# Design review: a minibinder against a CarD-like protein

The binder covered a surface built around an exposed β-strand, with flanking loops and a helical patch bearing arginines. That surface belonged to a CarD-like/TRCF RNAP-interacting domain-containing protein from Bacillota. All structures and outcomes here were computed, and none was measured in a laboratory.

Target sequence: MFSVGEYIVYGVEGVCRVEEAGKLKVAGLDKNRAYYRLRPYYHDGTIYTPVDGKAVMRPVLTREELERLLPRLTELEPLGDVPPDSRAAGEYYRAILSGHDCVALLRLCKTLHAKQNSQTASRRGVNSTELRSWRMAEEMLYGEFGFALGLPPAQVRDYLREKLGG

Starting binder, 75 residues: GSKAVAVRFLYRSEEQLRRILERVVEIAERLGVKIDVIIIRTSPEPIADIYVKLDGYYYDPDNPEDVEHFEFEPD

Co-folded model of the target and the binder:
């Protein structure tokens, strides 16, 4: 699967380096099961996750792949199928976050941006749960994009604005 | 869905971290919680949060609906 030293996206935790792979001698792990030991790129810590687990794991986008995607990103529409019930909408957003797909994450951001812009004095825009999902989606996007571009995540928004003529 | 189990503790060495992880495993077994993913977050100082996820699904460590917190005396 992934090699030691490879950088991957691991679910909501984002960019991680593969530090070990195989049967690990760590308390709590199944001795007969293969694991990755991952190191988050932007945070100190360690993750032990089954090689055959449910979490999304994929290579980080290359700079070339990201640059080919950029024109599409300006054309993305907000999410079309957000459930009207607040709890169901929250679960829908959580599923998108867990998948860590940059197109879906950007559509989530556009959805909540549009919802925020529709706020009135008598009508709430985004609620606190939605705001957390929105901020998490931005962190995940800018983390991967920053890694791919060789930029600090804080500079990714300005880079994208410049590259896309915005 | 399942909640993550989170623990916050101060540690001074890799051996102390190992012992604390063993204690977290014992508590998970007592509670009937199946351990699937172990996430250890640390800071520049030897303070750690250990998150034990059951299903590998999304969780927000700051959302009490996603995480059940336990506090440990580190030693």
């Amino acid at each position: 699967m992934f090699s030691v030293g490879e950088y991957i996206v691991y679910g909501v935790e984002g960019v991680c380096r593969v530090e070990e792979a195989g049967k690990l001698k760590v308390a709590g792990l199944d001795k007969n099961r293969a694991y990755y030991r991952l190191r988050p790129y932007y945070h100190d810590g360690t993750i032990y996750t089954p090689v055959d687990g449910k979490a999304v794991m994929r290579p980080v986008l290359t700079r070339e792949e990201l640059e080919r995607l950029l024109p599409r990103l300006t054309e993305l529409e907000p999410l079309g199928d957000v459930p009207p019930d607040s709890r169901a909408a929250g679960e829908y957003y959580r599923a998108i976050l867990s998948g860590h797909d940059c197109v879906a994450l950007l559509r989530l951001c556009k959805t909540l941006h549009a919802k925020q812009n529709s706020q009135t004095a008598s009508r709430r825009g985004v609620n606190s749960t939605e705001l957390r999902s929105w901020r998490m989606a931005e962190e995940m996007l800018y983390g991967e994009f920053g890694f791919a571009l060789g930029l600090p995540p804080a500079q990714v928004r300005d880079y994208l604005r410049e590259k896309l003529g915005g | 869905g399942s909640k993550a189990v989170a623990v916050r503790f101060l540690y001074r060495s890799e051996e102390q971290l190992r012992r604390i992880l063993e204690r977290v495993v014992e508590i998970a077994e007592r509670l009937g919680v199946k351990i699937d993913v172990i996430i250890i977050r640390t800071s520049p100082e030897p303070i750690a949060d250990i998150y034990v996820k059951l299903d590998g699904y999304y969780y927000d460590p700051d959302n009490p609906e996603d995480v059940e917190h336990f506090e440990f005396e580190p030693d």

The binder's second strand paired with the target through backbone hydrogen bonds from I38, I40 and T42 to target Y48, T46 and D44, respectively. Its first helix lay against target A27 and G28. Binder D36, R41, D60 and D66 formed salt bridges with target R33, E13, R132 and R94, in that order. Every replacement below was made in the binder.

## 1. V25T and I40K

Introduced together, V25T and I40K severely compromised predicted affinity relative to the starting design. V25 had rested on target A27 and G28, and I40 had paired with target T46. The variant could not be placed reliably, so its contacts offered no explanation, though losing hydrophobic character in both helix and strand was a plausible cost. Neither replacement was kept.

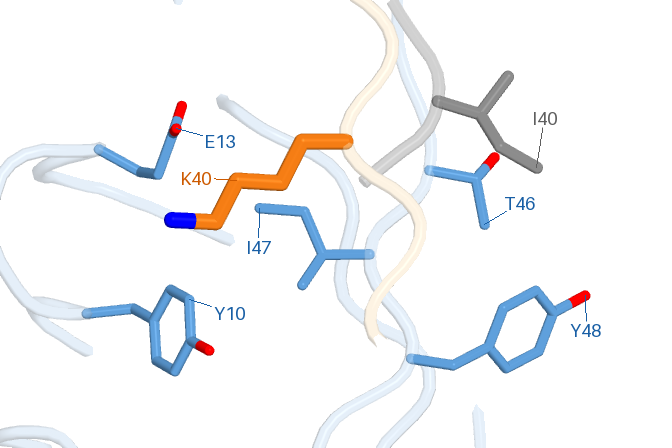
I40K near target Y10, E13, T46, I47 and Y48, with the old side chain in gray, the new in orange and target residues in blue. Dashes in these pictures mark polar contacts in a single prediction; the description keeps to bonds found in a majority of the models.

## 2. I38A

The next design carried I38A, and the prediction was reduced binding. Alanine preserved the backbone hydrogen bond and packing with target Y48 but no longer reached target L29. Binder V25 also lost target A27. The larger isoleucine probably helped by bridging the target's strand and loop, and it was retained.

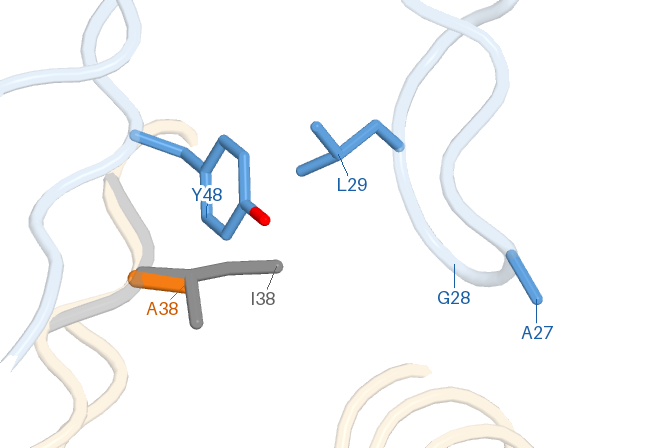
I38A beside target A27, G28, L29 and Y48.

## 3. Y58V

The Y58V variant was predicted to engage the target far more strongly than the starting design. Tyrosine at this loop position had contacted target V12, while valine also met R94 and S98 in the target's helical patch. Binder D55 gained packing against target G53 and a hydrogen bond to the backbone of target K54. A smaller side chain may have let the loop settle closer. This became the best design so far.

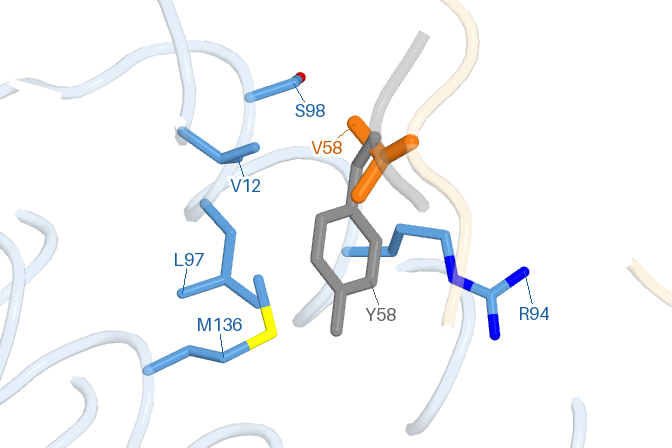
Y58V among target V12, R94, L97, S98 and M136.

## 4. D55Q and V58W

With D55Q and V58W, modelled binding got worse. Glutamine still lay against target G53 but lacked the aspartate's hydrogen bonds to the backbone of target K54 and A55. Tryptophan kept target V12 and R94 while exchanging S98 for M136. Either the missing bonds or the renewed bulk could have been responsible, and both replacements were dropped.

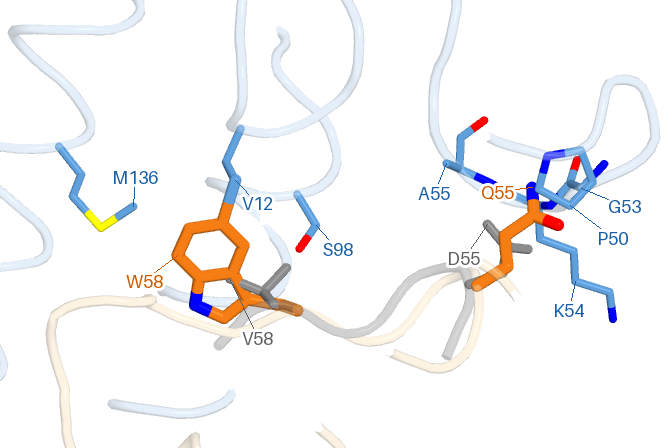
V58W and D55Q with target V12, G53, K54, A55, S98 and M136.

## 5. L21W and T42S

After L21W and T42S, the binder was predicted to hold the target far more loosely than the best design so far. Helix position 21 still met target A27, and loop position 42 still paired with target D44. The losses lay elsewhere: binder D55 left target G53 and its bond to K54, and binder V58 left target R94. The bulky tryptophan might have disturbed the fit, but it was not tested alone. The pair was set aside.

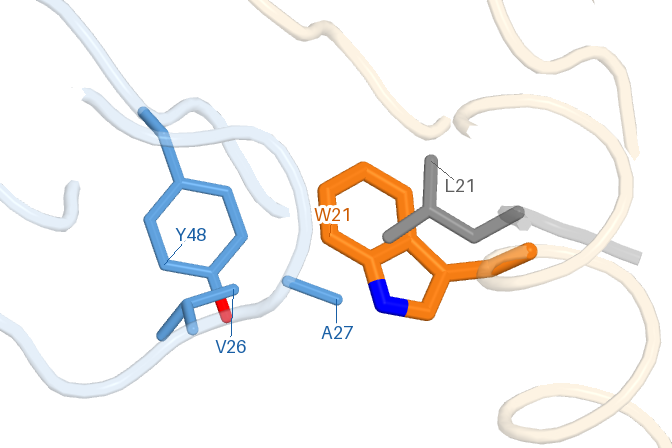
L21W near target V26, A27 and Y48.

## 6. I35V and V37T

I35V and V37T gave a lower predicted affinity. V35, in a loop, sat more fully against target G28, and T37, in the strand, added a hydrogen bond to the existing contact with target T49. Binder D36 gained target P50, while binder L21 lost target A27. These mostly favorable-looking changes did not explain the decline, although removing water from a threonine hydroxyl can cost more than its bond repays. Neither replacement was carried forward.

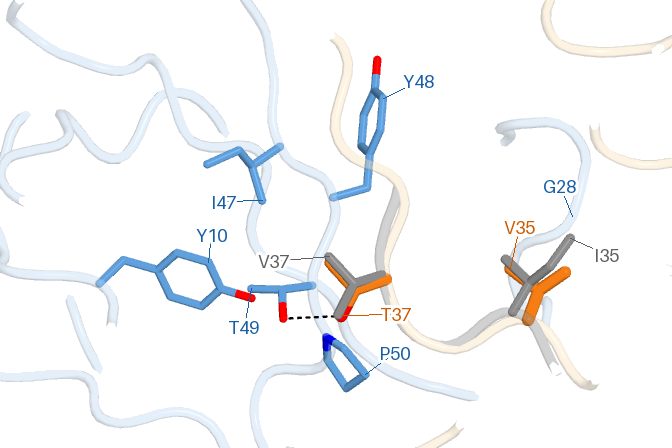
V37T and I35V with target Y10, G28, T49 and P50.

## 7. L10R and D36G

For L10R and D36G, the prediction was enhanced binding. Position 10, in the first strand, had no consistent target contact before or after. In the second strand, glycine gave up the salt bridge to target R33 and only grazed target Y35, Y48 and P50. Binder D60 switched its salt bridge from target R132 to R94, binder P61 met R132, and binder V58 lost R94. Removing a side chain may have eased the fit, though the two effects were not separated. Both replacements entered the best design so far.

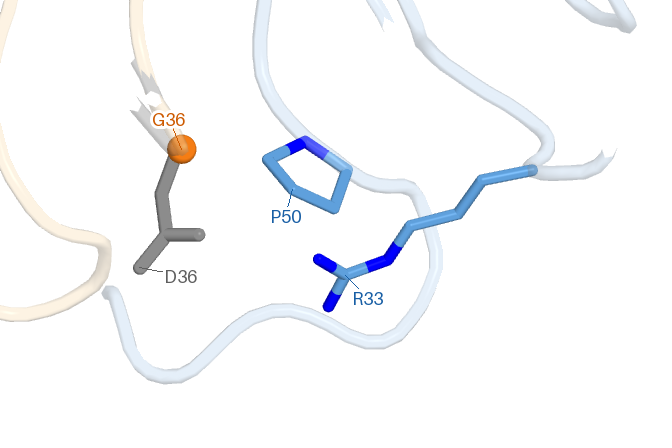
D36G beside target R33 and P50.

## 8. D55E and D60Y

The D55E and D60Y variant was computed to engage the target much less strongly than the best design so far. These loop aspartates had formed salt bridges with target R33 and R94, respectively, and D55 had also bonded to the backbone of target K54. No dependable complex emerged. Lengthening one acid and removing the other plausibly upset those pairings, and both aspartates stayed.

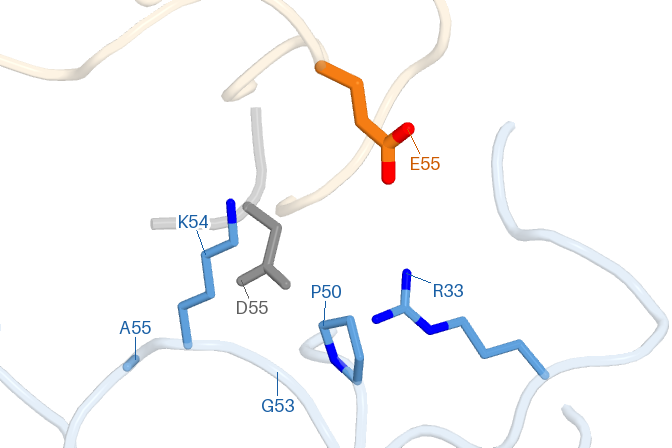
D55E laid onto the earlier design's pose, near target R33, G53, K54 and A55.

## 9. G1N and I35V

When it came to G1N and I35V, predicted binding got much worse. The terminal residue made no lasting target contact, and V35 again settled on target G28. Binder D60 returned from target R94 to R132, which binder P61 no longer touched. That reversal may have mattered, but the local contacts did not reveal its cause. The design was not taken further.

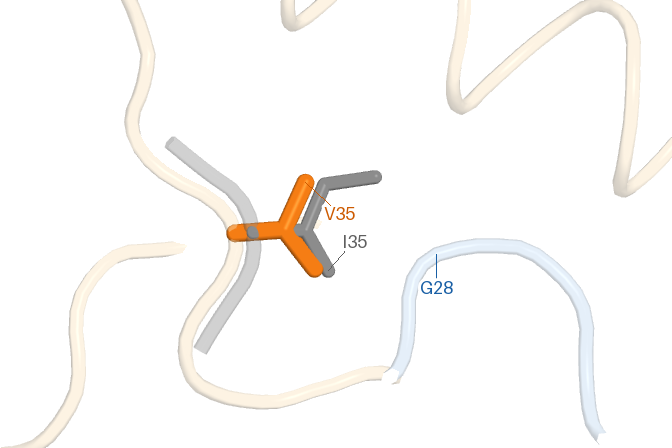
I35V beside target G28.

## 10. V37S and D62P

After V37S and D62P, the modelled grip was far looser than in the best design so far. Serine still met target T49, but proline lost the loop's hydrogen bond to target T129 and only brushed target R94. Binder D60 gained target V12 and S98 while approaching the like charge of target E13. Binder L21, I39 and D55 lost packing on target A27, E13 and G53, respectively. Either a polar strand residue or a stiffer loop could have caused this, and neither was kept.

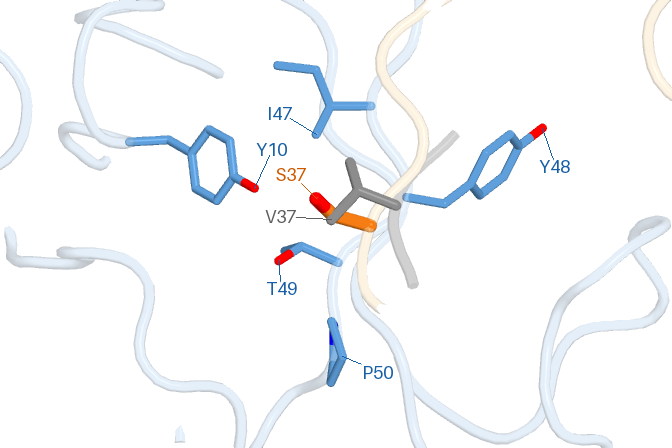
V37S among target Y10, I47, Y48, T49 and P50.

## 11. S2P and S43D

Introducing S2P and S43D improved predicted affinity. Neither serine had engaged the target consistently, nor did P2. D43, in the loop after the second strand, lay against target H43 and D44 and hydrogen-bonded to the latter's backbone. Binder R41 also gained target H43. These contacts apparently outweighed repulsion from target D44, although a contribution from proline could not be excluded. This became the best design so far.

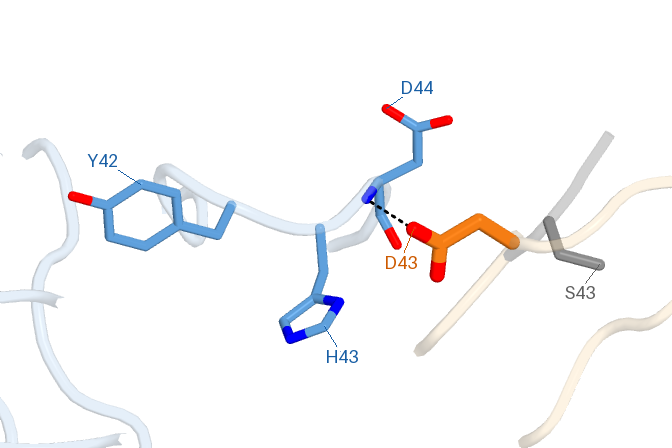
S43D next to target Y42, H43 and D44.

## 12. V58T

V58T came next and was predicted to leave binding about the same. Valine by then only skimmed target S98, whereas the similarly sized threonine hydrogen-bonded to it. The bond perhaps just replaced one to water. Valine was retained.

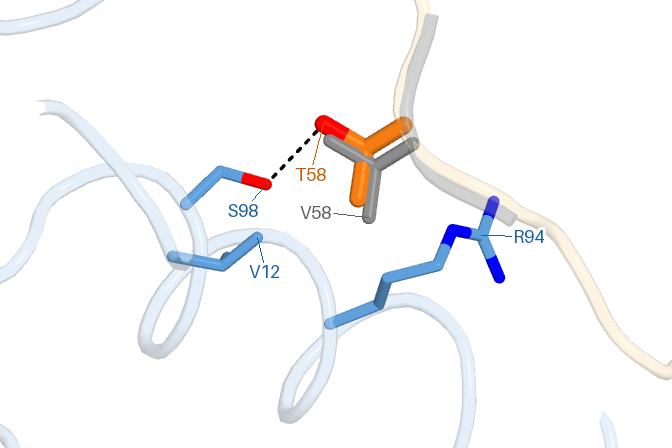
V58T with target V12, R94 and S98.

## 13. G36N and I38Q

The G36N and I38Q variant was predicted to bind far less strongly than the best design so far, and had no reliable placement. G36 had lightly touched target Y35 and Y48 through P50, while I38 had packed against target L29 and Y48. A polar amide probably suited that hydrophobic patch poorly, and asparagine may have crowded the strand. Both were discarded.

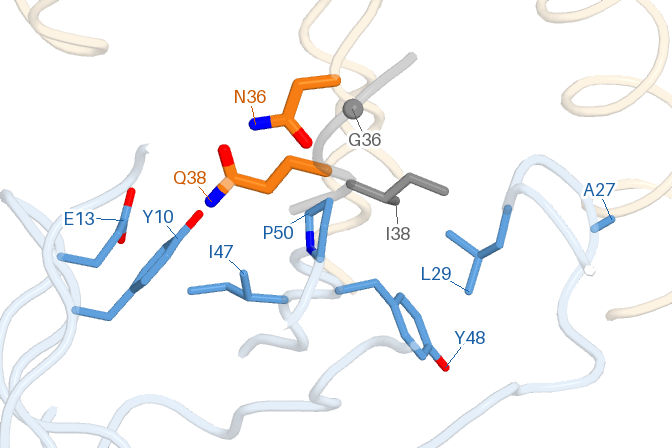
I38Q and G36N near target A27, L29, I47, Y48 and P50.

## 14. V37I and D43E

With V37I and D43E, computed binding got worse. Isoleucine traded valine's packing on target T49 for glancing contacts with target Y10 and I47 through P50. Glutamate kept the charge at position 43 but lost target H43 and D44. Each replacement added just one carbon, suggesting that length mattered at one or both sites. Neither was adopted.

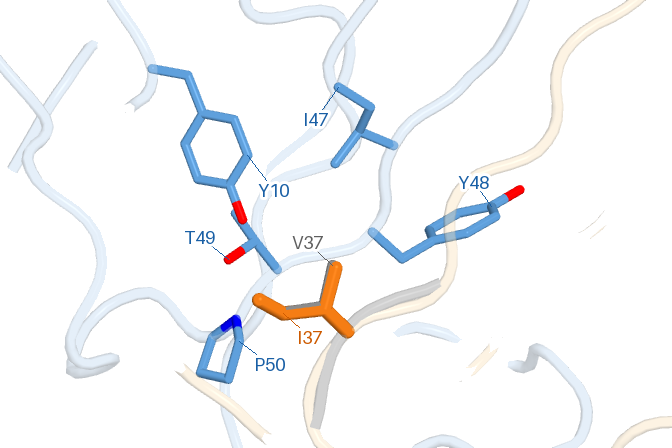
V37I among target Y10, I47, Y48, T49 and P50.

## 15. I40L and T42N

After I40L and T42N, the binder was expected to hold on far more loosely than the best design so far. It shifted on the target, losing the backbone bonds to target T46 and D44. L40 instead met target G28, L29 and Y48, and N42 hydrogen-bonded to target Y35 and the G28 backbone. Binder V25, I39 and R41 also lost contacts. The new interactions seemed a poor substitute for strand pairing, and the design was dropped.

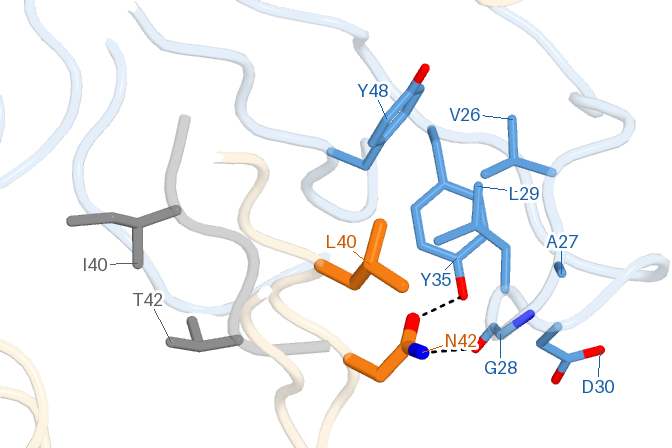
I40L and T42N near target G28, L29, Y35 and Y48, with the old binder laid onto the new pose.

## 16. I38H and I40Y

Together, I38H and I40Y sharply reduced predicted affinity. The isoleucines had paired with target Y48 and T46, but the variant's binding position was too uncertain to interpret. Two rings on the same face of the strand may have obstructed that pairing. Both isoleucines stayed.

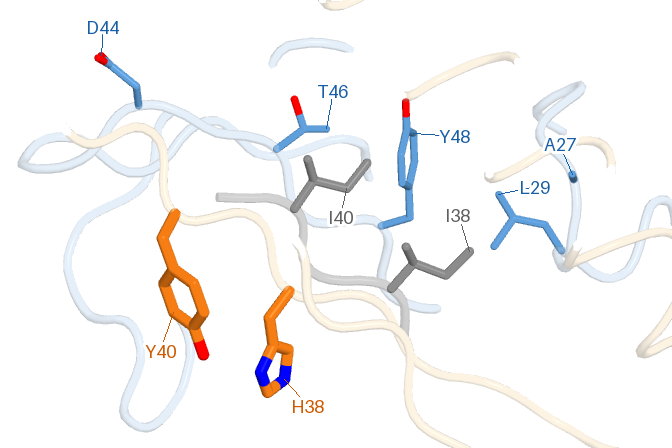
I38H and I40Y laid onto the earlier design's pose, near target L29, D44, T46 and Y48.

## 17. I38M and D43R

For I38M and D43R, the prediction was greatly reduced binding. Methionine preserved the contacts with target L29 and Y48, but arginine lost those with target H43 and D44. Binder I35 gained target G28, and binder L21 lost target A27. Losing D43's contacts was the most visible cost, though methionine's flexibility could also have contributed. Neither replacement was kept.

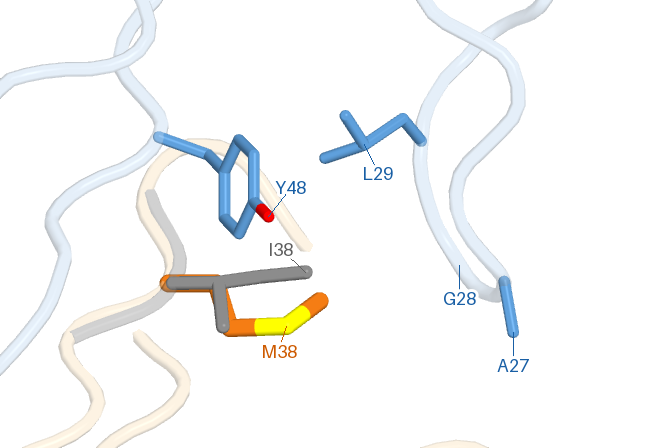
I38M beside target A27, G28, L29 and Y48.

## The best design and what the target favored

Design 11 was best overall, carrying S2P, L10R, D36G, S43D and Y58V. Its interface was modelled with confidence, and its predicted binding was far better than the starting design's.

Final sequence: GPKAVAVRFRYRSEEQLRRILERVVEIAERLGVKIGVIIIRTDPEPIADIYVKLDGYVYDPDNPEDVEHFEFEPD

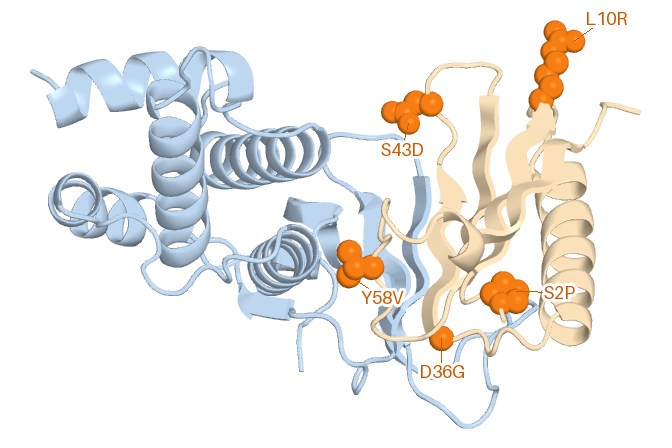
The whole final complex, with the target in pale blue, the binder in pale orange and side chains that differed from the start as orange spheres.

The predictions favored a binder strand paired with target D44, T46 and Y48 and lined with branched hydrophobic residues. Binder V37 met target T49, I38 met target L29 and Y48, and I39 met target E13 and I47. Of these, I38 had the clearest support, since trimming it alone weakened predicted binding. Alongside the strand, binder L21 and V25 covered the target's loop at A27.

Around this core, the predictions favored short acidic side chains: D43 at the backbone of target D44, D55 at target R33 and the K54 backbone, and D60 at target R94. Binder R41 supplied the opposite charge for target E13. Position 58 did best with a compact valine or threonine, and glycine at 36 was favored in company with R10.

Designs fared worse in prediction with aromatic bulk at 21, 40, 58 or 60, polar residues at 25, 37, 38 or 40, longer side chains at 43 or 55, or valine at 35. Even the conservative V37I, I38M and I40L appeared only in weaker designs, as did replacements of T42. Most of these came in pairs, so individual blame remained uncertain. Overall, the predictions favored preserving strand pairing and close side-chain fit over adding bulk or hydrogen bonds for their own sake.